User: Which surface does this minibinder cover on its target, a DUF4034 domain-containing protein from Chryseobacterium?

Target: MAVLEAEKYNNVIDFGKKAITSLKENNLDQFSVLAEEGWNCFPEPKNNWNQGYNYAKMIYKGFFSHKQFDQAKIWLNRMIENNNTLNLFDEDVWFETAKYQFETADYKESYNKLKQVVEVAGFRYFENEDPKYLEFYKNPEKYFK

Starting binder: MDPELLKAFEETYAEVENKEPFDGLIDAMRRKVKKAKTEEELEHALSIFVNSARFQLDMARPN

Backbone model:
């Protein structure tokens, strides 16, 4: 487990802030460009750094909330790869994966992921989320056989 | 316990303990700490909290 040096981390934060500003202005192209510039501040291998998961999750949520699911998938995969290396965020990445799968109509896989989350963490991750994900978990038969 | 992790935890917790946006992180950390049976599991719970809270603080800081 490696921690990014302060100068590189500050550059990541600066690009992240600029990206979020662009997102708030609905400039998705600039959001994506700035997000990648921040990501490129991480030395290879990029999945080795403590700060990489939370950075990728922030960008993922930006694309996800704007229904840009192809772009969101790229950043979700970066979260998954980081967690495969560091093993710090299991339930969190499972829950975010389940939300992505629900929104892209992969309901069976989404439900299987939500079951994993509930088995380990109960219903904690459903708090402060769109209530549709809990409704889905309670009534999966409305979505798939 | 890694004394550097404990110091980072105490500093970060003091900074966020009374701020509403961090209530969810604190609650998740407390649940993980309560369930921890080994020092490794305890350090894992604290590390997740510190890294996540520090990132949110740094993103919220004015330029």
């Amino acid at each position: 487990m490696a921690v990014l040096e302060a100068e590189k981390y500050n550059n990541v934060i600066d690009f992240g802030k600029k990206a979020i500003t662009s997102l708030k202005e609905n400039n998705l192209d600039q959001f994506s460009v700035l997000a990648e510039e921040g990501w490129n501040c991480f030395p290879e291998p990029k999945n080795n750094w403590n700060q990489g998961y939370n950075y990728a999750k922030m960008i993922y949520k930006g694309f996800f909330s704007h229904k840009q699911f192809d772009q969101a998938k790229i950043w979700l995969n970066r979260m998954i790869e980081n967690n495969n290396t560091l093993n710090l965020f299991d339930e969190d990445v499972w829950f975010e994966t389940a939300k992505y799968q629900f929104e892209t109509a992969d309901y069976k896989e989404s439900y299987n992921k939500l079951k994993q989350v509930v088995e380990v963490a109960g219903f904690r991750y459903f708090e402060n989320e769109d209530p549709k994900y809990l409704e889905f978990y309670k009534n999966p038969e409305k979505y798939f056989k | 316990m890694d004394p550097e992790l404990l110091k980072a935890f105490e500093e970060t917790y003091a900074e966020v303990e009374n701020k509403e946006p961090f209530d969810g992180l604190i609650d998740a950390m407390r649940r993980k700490v309560k369930k921890a049976k080994t020092e490794e599991e305890l350090e894992h719970a604290l590390s997740i909290f510190v890294n996540s809270a520090r990132f949110q603080l740094d993103m919220a800081r004015p330029n």

Model: The 63-residue binder covers a mostly helical surface. Its third helix lays Phe55 and Met59 on a patch formed by target Ile13, Tyr55 and Met58, passes target Asn50 and Asn54, and reaches a loop bearing Leu88 and Phe89. Its second helix faces a charged region around target Glu91, Arg124 and Glu127. All structures and effects on binding here are computed, not measured.

User: What happens with binder aspartate 27 to glutamate, arginine 54 to methionine, phenylalanine 55 to histidine and arginine 61 to lysine?

Model: Predicted affinity is far lower, and the candidate cannot be placed reliably. In the starting design, Phe55 rests against target Ile13, Asn54, Tyr55 and Met58. A more polar histidine may suit that patch poorly, though any of the four edits could contribute.

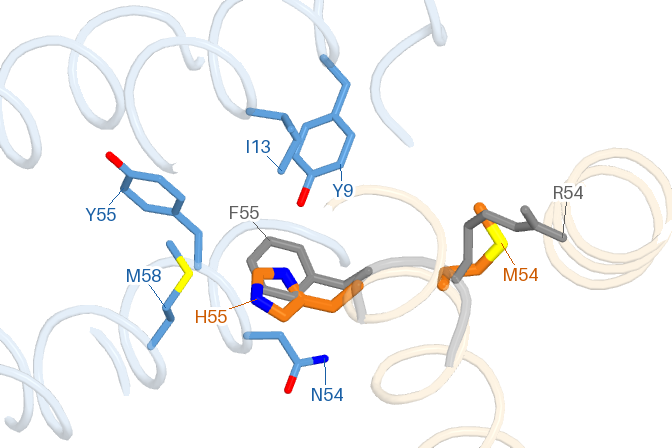
Phenylalanine 55 to histidine and arginine 54 to methionine near target Tyr9, Ile13 and Tyr55, with old side chains gray, new ones orange and target residues blue. Dashes in these pictures mark polar contacts in a single prediction; the text counts only contacts that most of the models share.

User: And arginine 54 to valine, phenylalanine 55 to glutamine, aspartate 58 to leucine and methionine 59 to valine?

Model: This scores far below the start, again without a dependable binding geometry. It removes the Phe55 ring, the Asp58 group that hydrogen-bonds to target Tyr9, and the long Met59 side chain that reaches target Ile13 and Met58. Together these probably anchor the end of the helix.

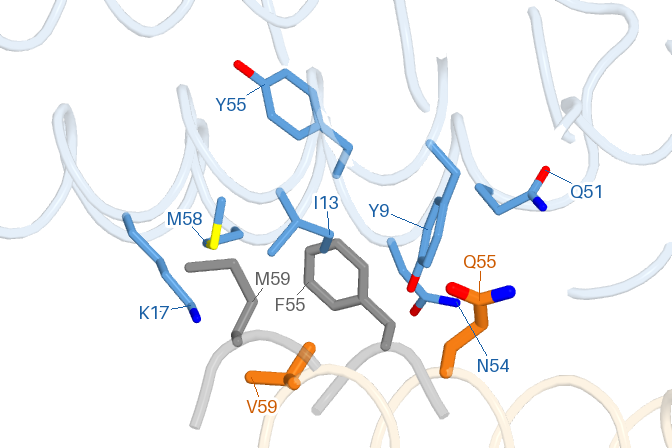
Phenylalanine 55 to glutamine and methionine 59 to valine, overlaid on the earlier pose beside target Ile13, Lys17 and Met58.

User: What about aspartate 23 to lysine, alanine 28 to asparagine and isoleucine 48 to asparagine?

Model: Predicted affinity increases, and all three edits enter the best design so far. Asn48 keeps isoleucine's contact with target Leu88 and Phe89 while its amide adds a hydrogen bond to target Asn50. On the second helix, Lys23 grazes target Glu127, Asn28 grazes target Glu91 and Tyr125, and the unedited Arg31 gains a salt bridge to Glu91. No single edit can take the credit.

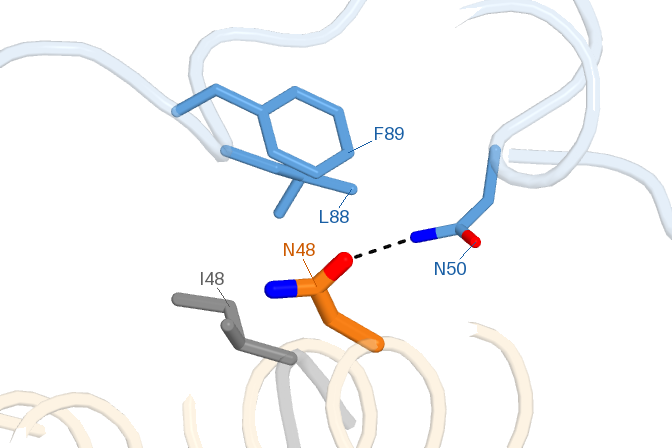
Isoleucine 48 to asparagine beside target Asn50, Leu88 and Phe89.

User: From there, how do glutamate 20 to methionine, arginine 31 to lysine, aspartate 58 to leucine and arginine 61 to aspartate fare?

Model: The calculation strongly disfavors them. Binder Lys31 lacks arginine's salt bridge to target Glu91, and Leu58 still touches target Tyr9 but cannot hydrogen-bond to it. The bond to target Asn50 also shifts from binder Asn48 to Asn51. Asp61 keeps the backbone bond to target Lys17, so the lost side-chain pairings are a plausible cause.

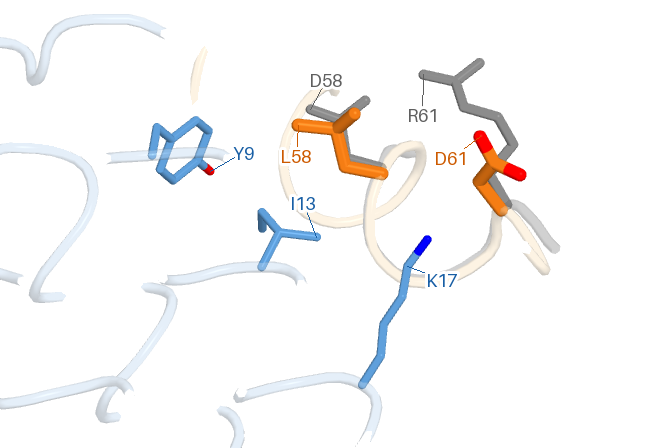
Aspartate 58 to leucine and arginine 61 to aspartate near target Tyr9, Ile13 and Lys17.

User: What does aspartate 58 to glutamate do alone?

Model: It is predicted to diminish binding. Glu58 retains the charge and the contacts with target Ile13 and Lys17, but loses both the hydrogen bond and the packing with target Tyr9. One extra methylene apparently puts the carboxylate out of position.

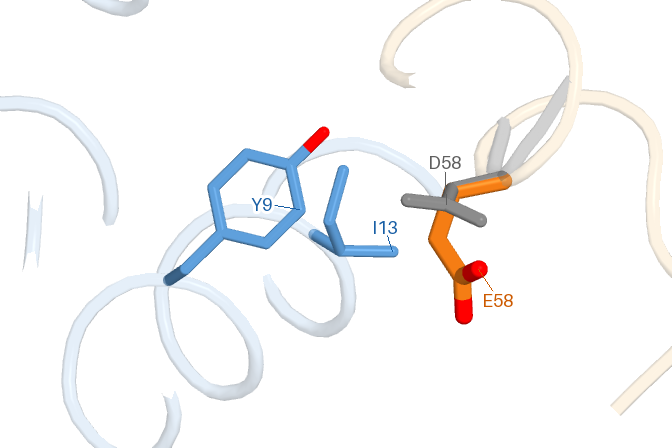
Aspartate 58 to glutamate beside target Tyr9 and Ile13.

User: And asparagine 48 to aspartate?

Model: Predicted affinity decreases sharply. Asp48 still meets target Phe89, but the hydrogen bond to target Asn50 and the contact with Leu88 disappear. Aspartate has nearly the same shape as asparagine, which suggests that the cost comes from losing a hydrogen-bond donor or putting a charge against a nonpolar loop.

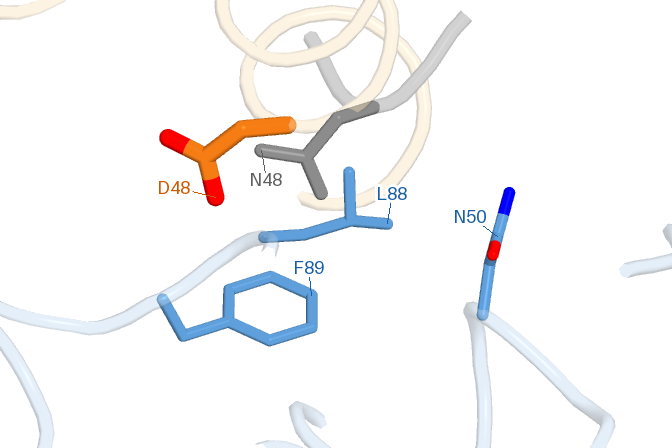
Asparagine 48 to aspartate among target Asn50, Leu88 and Phe89.

User: How about asparagine 28 to glutamine, asparagine 51 to histidine and serine 52 to asparagine?

Model: The candidate scores below the best design so far. Gln28 gains a hydrogen bond to target Tyr125, and Asn52 preserves the one to target Asn54. However, His51 contacts target Val3 in place of Asn50, and binder Asn48 leaves target Phe89. The larger side chains may disturb how the third helix sits.

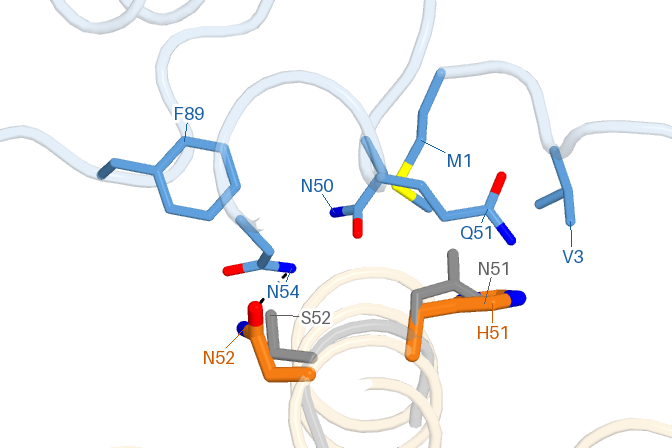
Serine 52 to asparagine and asparagine 51 to histidine near target Val3, Asn50 and Asn54.

User: What comes of phenylalanine 55 to methionine?

Model: Predicted affinity is lower. Met55 touches the same target residues as the ring, plus Tyr9 and Gln51, while binder Asp58 and Met59 lose their contacts with target Lys17. A flexible chain can reach more neighbors, but the flat, rigid ring may fit this patch more snugly.

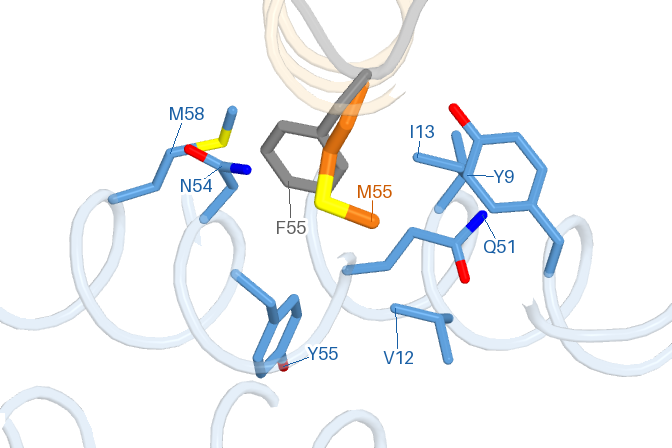
Phenylalanine 55 to methionine among target Tyr9, Ile13, Gln51, Tyr55 and Met58.

User: What about asparagine 28 to proline, histidine 44 to arginine and asparagine 48 to aspartate?

Model: This combination is disfavored by the calculation. Pro28 meets target Leu88, Arg44 only brushes target Met1, and Asp48 bonds to target Asn50 through its backbone. Binder Asp27 gains a salt bridge to target Arg124, but binder Ser52 loses its bond to target Asn54. Asp48, already unfavorable alone, is a likely contributor, and proline may strain the second helix.

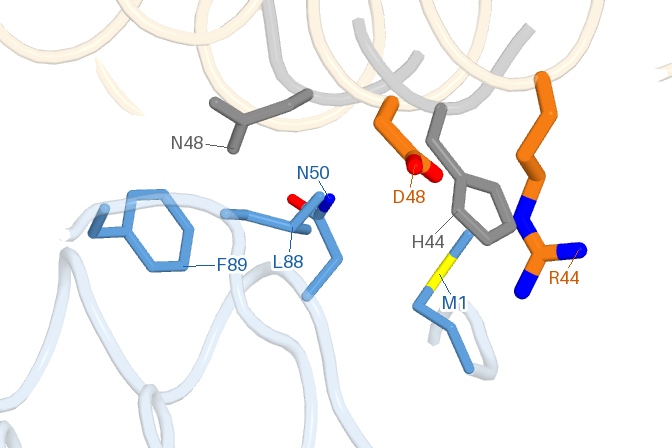
Asparagine 48 to aspartate and histidine 44 to arginine near target Met1, Asn50 and Leu88.

User: And serine 47 to phenylalanine, asparagine 48 to leucine and aspartate 58 to tyrosine?

Model: Predicted affinity decreases. Phe47 adds packing against target Met1, Val3 and Asn50, and binder Asn51 gains a bond to the backbone of that Asn50. Yet Leu48 and Tyr58 give up the hydrogen bonds to target Asn50 and Tyr9, respectively. The added bulk seems not to repay those losses.

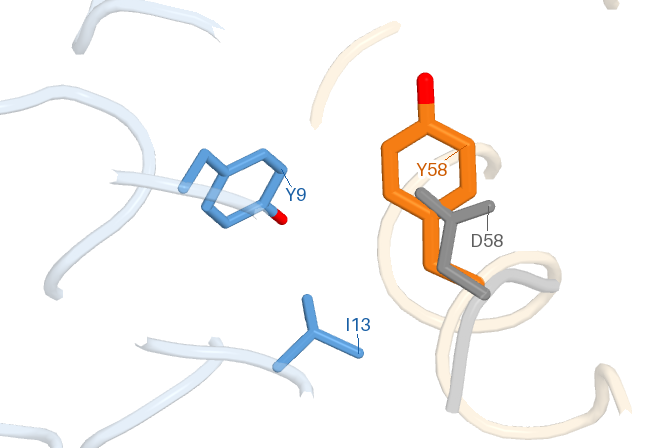
Aspartate 58 to tyrosine beside target Tyr9 and Ile13.

User: How does serine 52 to glutamine do?

Model: It scores below the best design so far. Serine's short hydroxyl hydrogen-bonds to target Asn54, whereas glutamine merely lies against that residue. Its amide could form such a bond in principle, but probably extends too far from the helix.

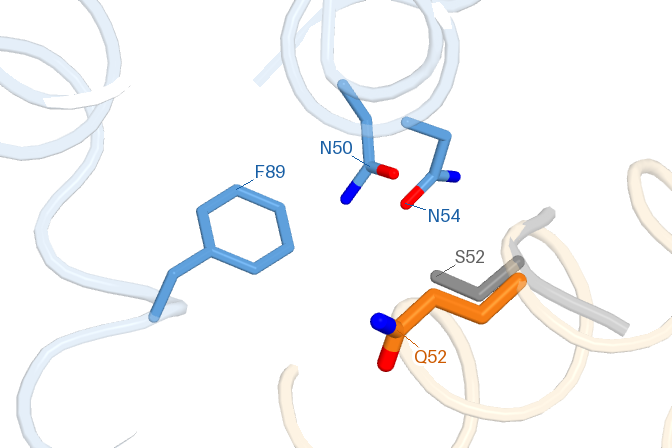
Serine 52 to glutamine near target Asn50, Asn54 and Phe89.

User: And serine 52 to tyrosine?

Model: That edit is also predicted to diminish binding. Tyr52 touches target Asn54 without a hydrogen bond, and binder Asn48 loses contact with target Leu88. Taken with the asparagine and glutamine candidates, this suggests that the position suits a small side chain.

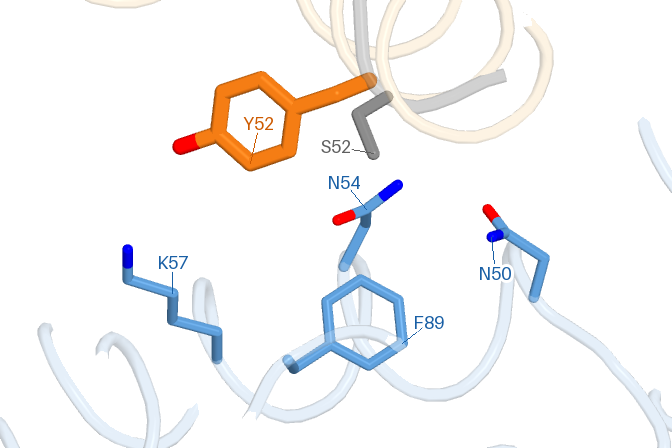
Serine 52 to tyrosine near target Asn50, Asn54, Lys57 and Phe89.

User: What follows from glutamate 20 to glutamine, lysine 32 to glutamine and phenylalanine 55 to aspartate?

Model: Predicted affinity is much lower, and no trustworthy arrangement of the complex emerges. Binder Glu20 and Lys32 make only glancing contacts beforehand, so suspicion falls on Asp55, whose charge would face a largely hydrophobic patch. This candidate does not isolate that effect.

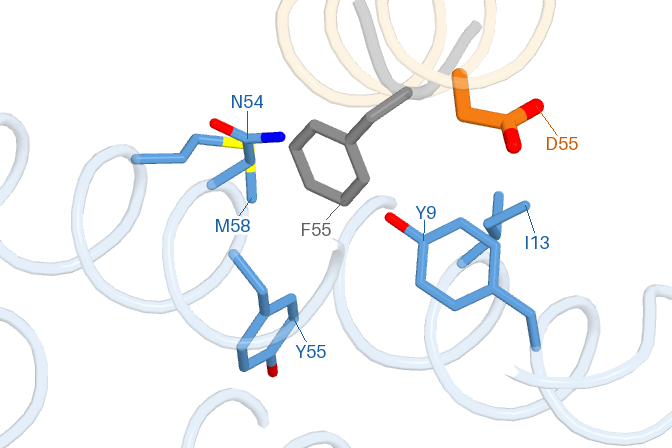
Phenylalanine 55 to aspartate with target Ile13, Tyr55 and Met58.

User: What about histidine 44 to glutamate?

Model: It is predicted to boost binding, so Glu44 joins the best design so far. At this third-helix position, histidine only skims target Met1 and Leu88, while glutamate settles against Leu88. Closer packing may help, though the contacts reveal no role for the negative charge.

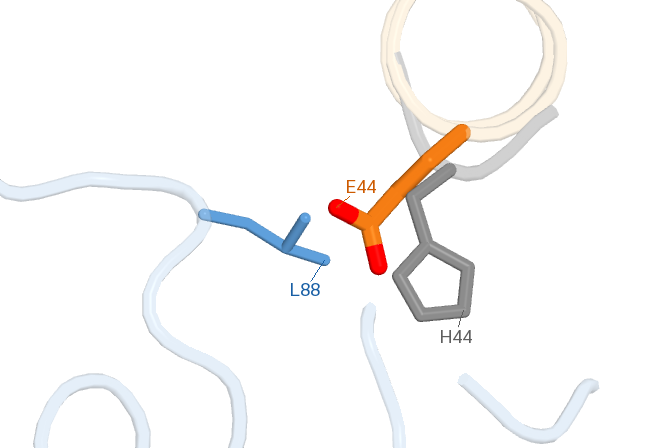
Histidine 44 to glutamate beside target Leu88.

User: How do asparagine 48 to glutamate, arginine 54 to glutamine and arginine 61 to tyrosine compare with that?

Model: They score far below it. Glu48 lies against target Met1 and Leu88 but loses Phe89 and the bond to Asn50, echoing the trouble with aspartate there. Tyr61 also loses the backbone bond to target Lys17, while Gln54 stays at the fringe. The losses at either 48 or 61 could matter.

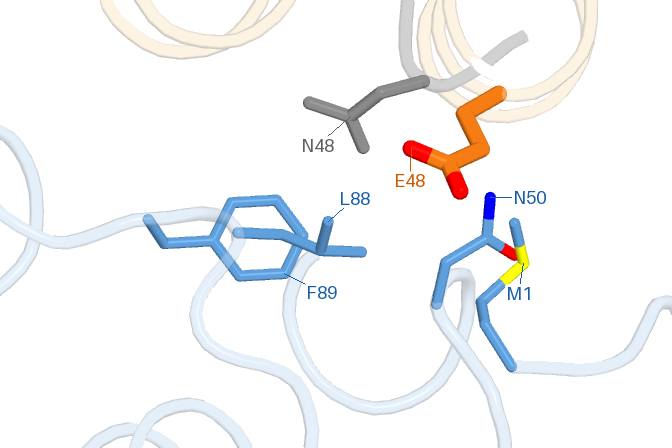
Asparagine 48 to glutamate among target Met1, Asn50, Leu88 and Phe89.

User: And glutamate 44 to glutamine, asparagine 51 to aspartate and phenylalanine 55 to isoleucine?

Model: Predicted affinity decreases steeply, and the binder's placement becomes uncertain. Isoleucine is hydrophobic, but its branched shape may be a poor substitute for the ring. The candidate also replaces the favorable Glu44 and puts a charge near target Asn50, so the cause remains unresolved.

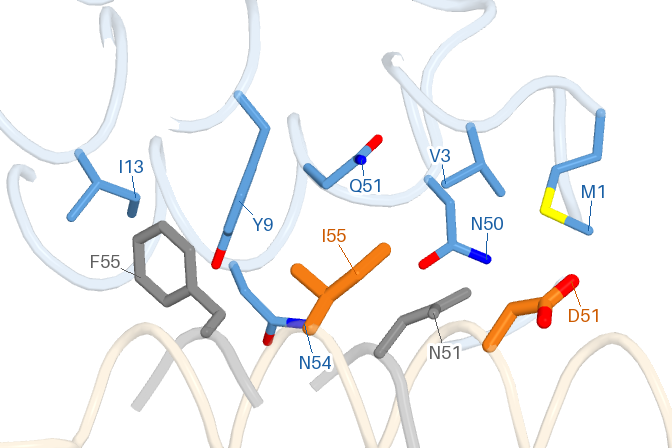
Phenylalanine 55 to isoleucine and asparagine 51 to aspartate near target Ile13, Asn50 and Asn54.

User: What happens with glutamate 20 to proline, aspartate 27 to glutamate, arginine 31 to serine and glutamine 56 to valine?

Model: The calculation favors this candidate, and all four edits are kept. Whereas Asp27 sits near the like-charged target Glu127, the longer Glu27 forms a salt bridge with target Arg124 and lies against Tyr125. Ser31 removes a positive charge from beside that same arginine. Pro20 only grazes target Asn128, and Val56 has no lasting contact.

Binder Lys23 and Asn28 also engage the target more closely, although Phe55 loses target Met58 and Asp58 loses target Lys17. Better charge matching is a reasonable explanation, but no edit is isolated.

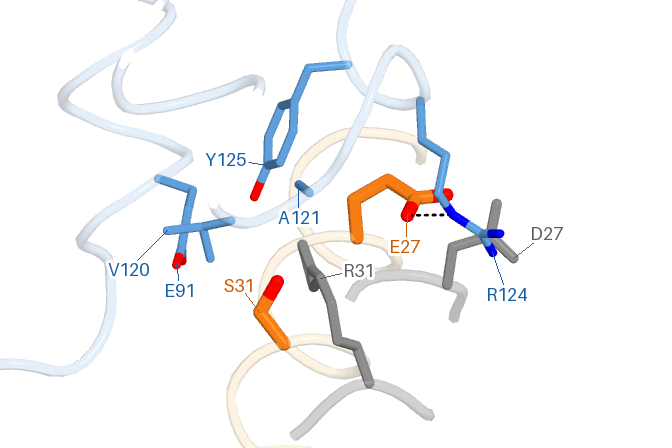
Arginine 31 to serine and aspartate 27 to glutamate near target Glu91, Arg124 and Tyr125.

User: Which design is best overall?

Model: That candidate, with a confidently modelled interface and far higher predicted affinity than the start. It carries Pro20, Lys23, Glu27, Asn28, Ser31, Glu44, Asn48 and Val56.

Final binder: MDPELLKAFEETYAEVENKPPFKGLIENMRSKVKKAKTEEELEEALSNFVNSARFVLDMARPN

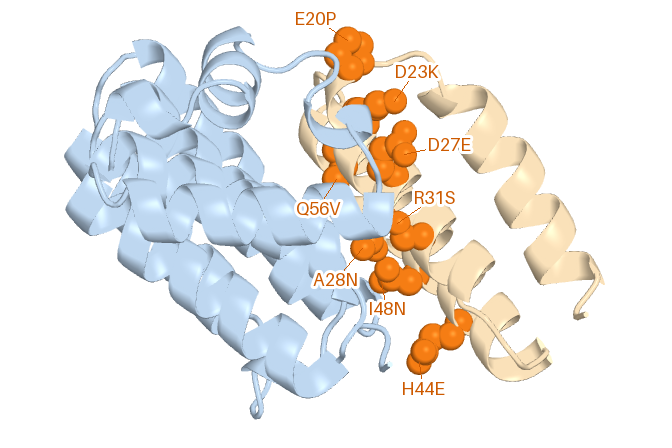
The final complex, with the target pale blue, the binder pale orange and side chains that differ from the start as orange spheres.

User: So what does this target want from a binder?

Model: On the third helix, the predictions favor a hydrophobic anchor flanked by short polar side chains. Phe55 and Met59 cover the patch around target Ile13 and Tyr55. Binder Asn48, Ser52 and Asp58 hydrogen-bond to target Asn50, Asn54 and Tyr9, respectively, and Glu44 rests on target Leu88. Single edits support the choices at 44, 48, 52, 55 and 58.

On the second helix, where the evidence comes from combined edits, they favor complementary charges: Lys23 with target Glu127, Glu27 with target Arg124, and Lys32 and Lys35 with target Asp90 and Glu91. Binder Asn28 adds a hydrogen bond to the backbone of target Leu88.

The predictions argue against replacing the phenyl ring at binder position 55, placing an acid at 48, enlarging 52 or lengthening 58. Extra contacts do not reliably make up for a lost, well-placed hydrogen bond.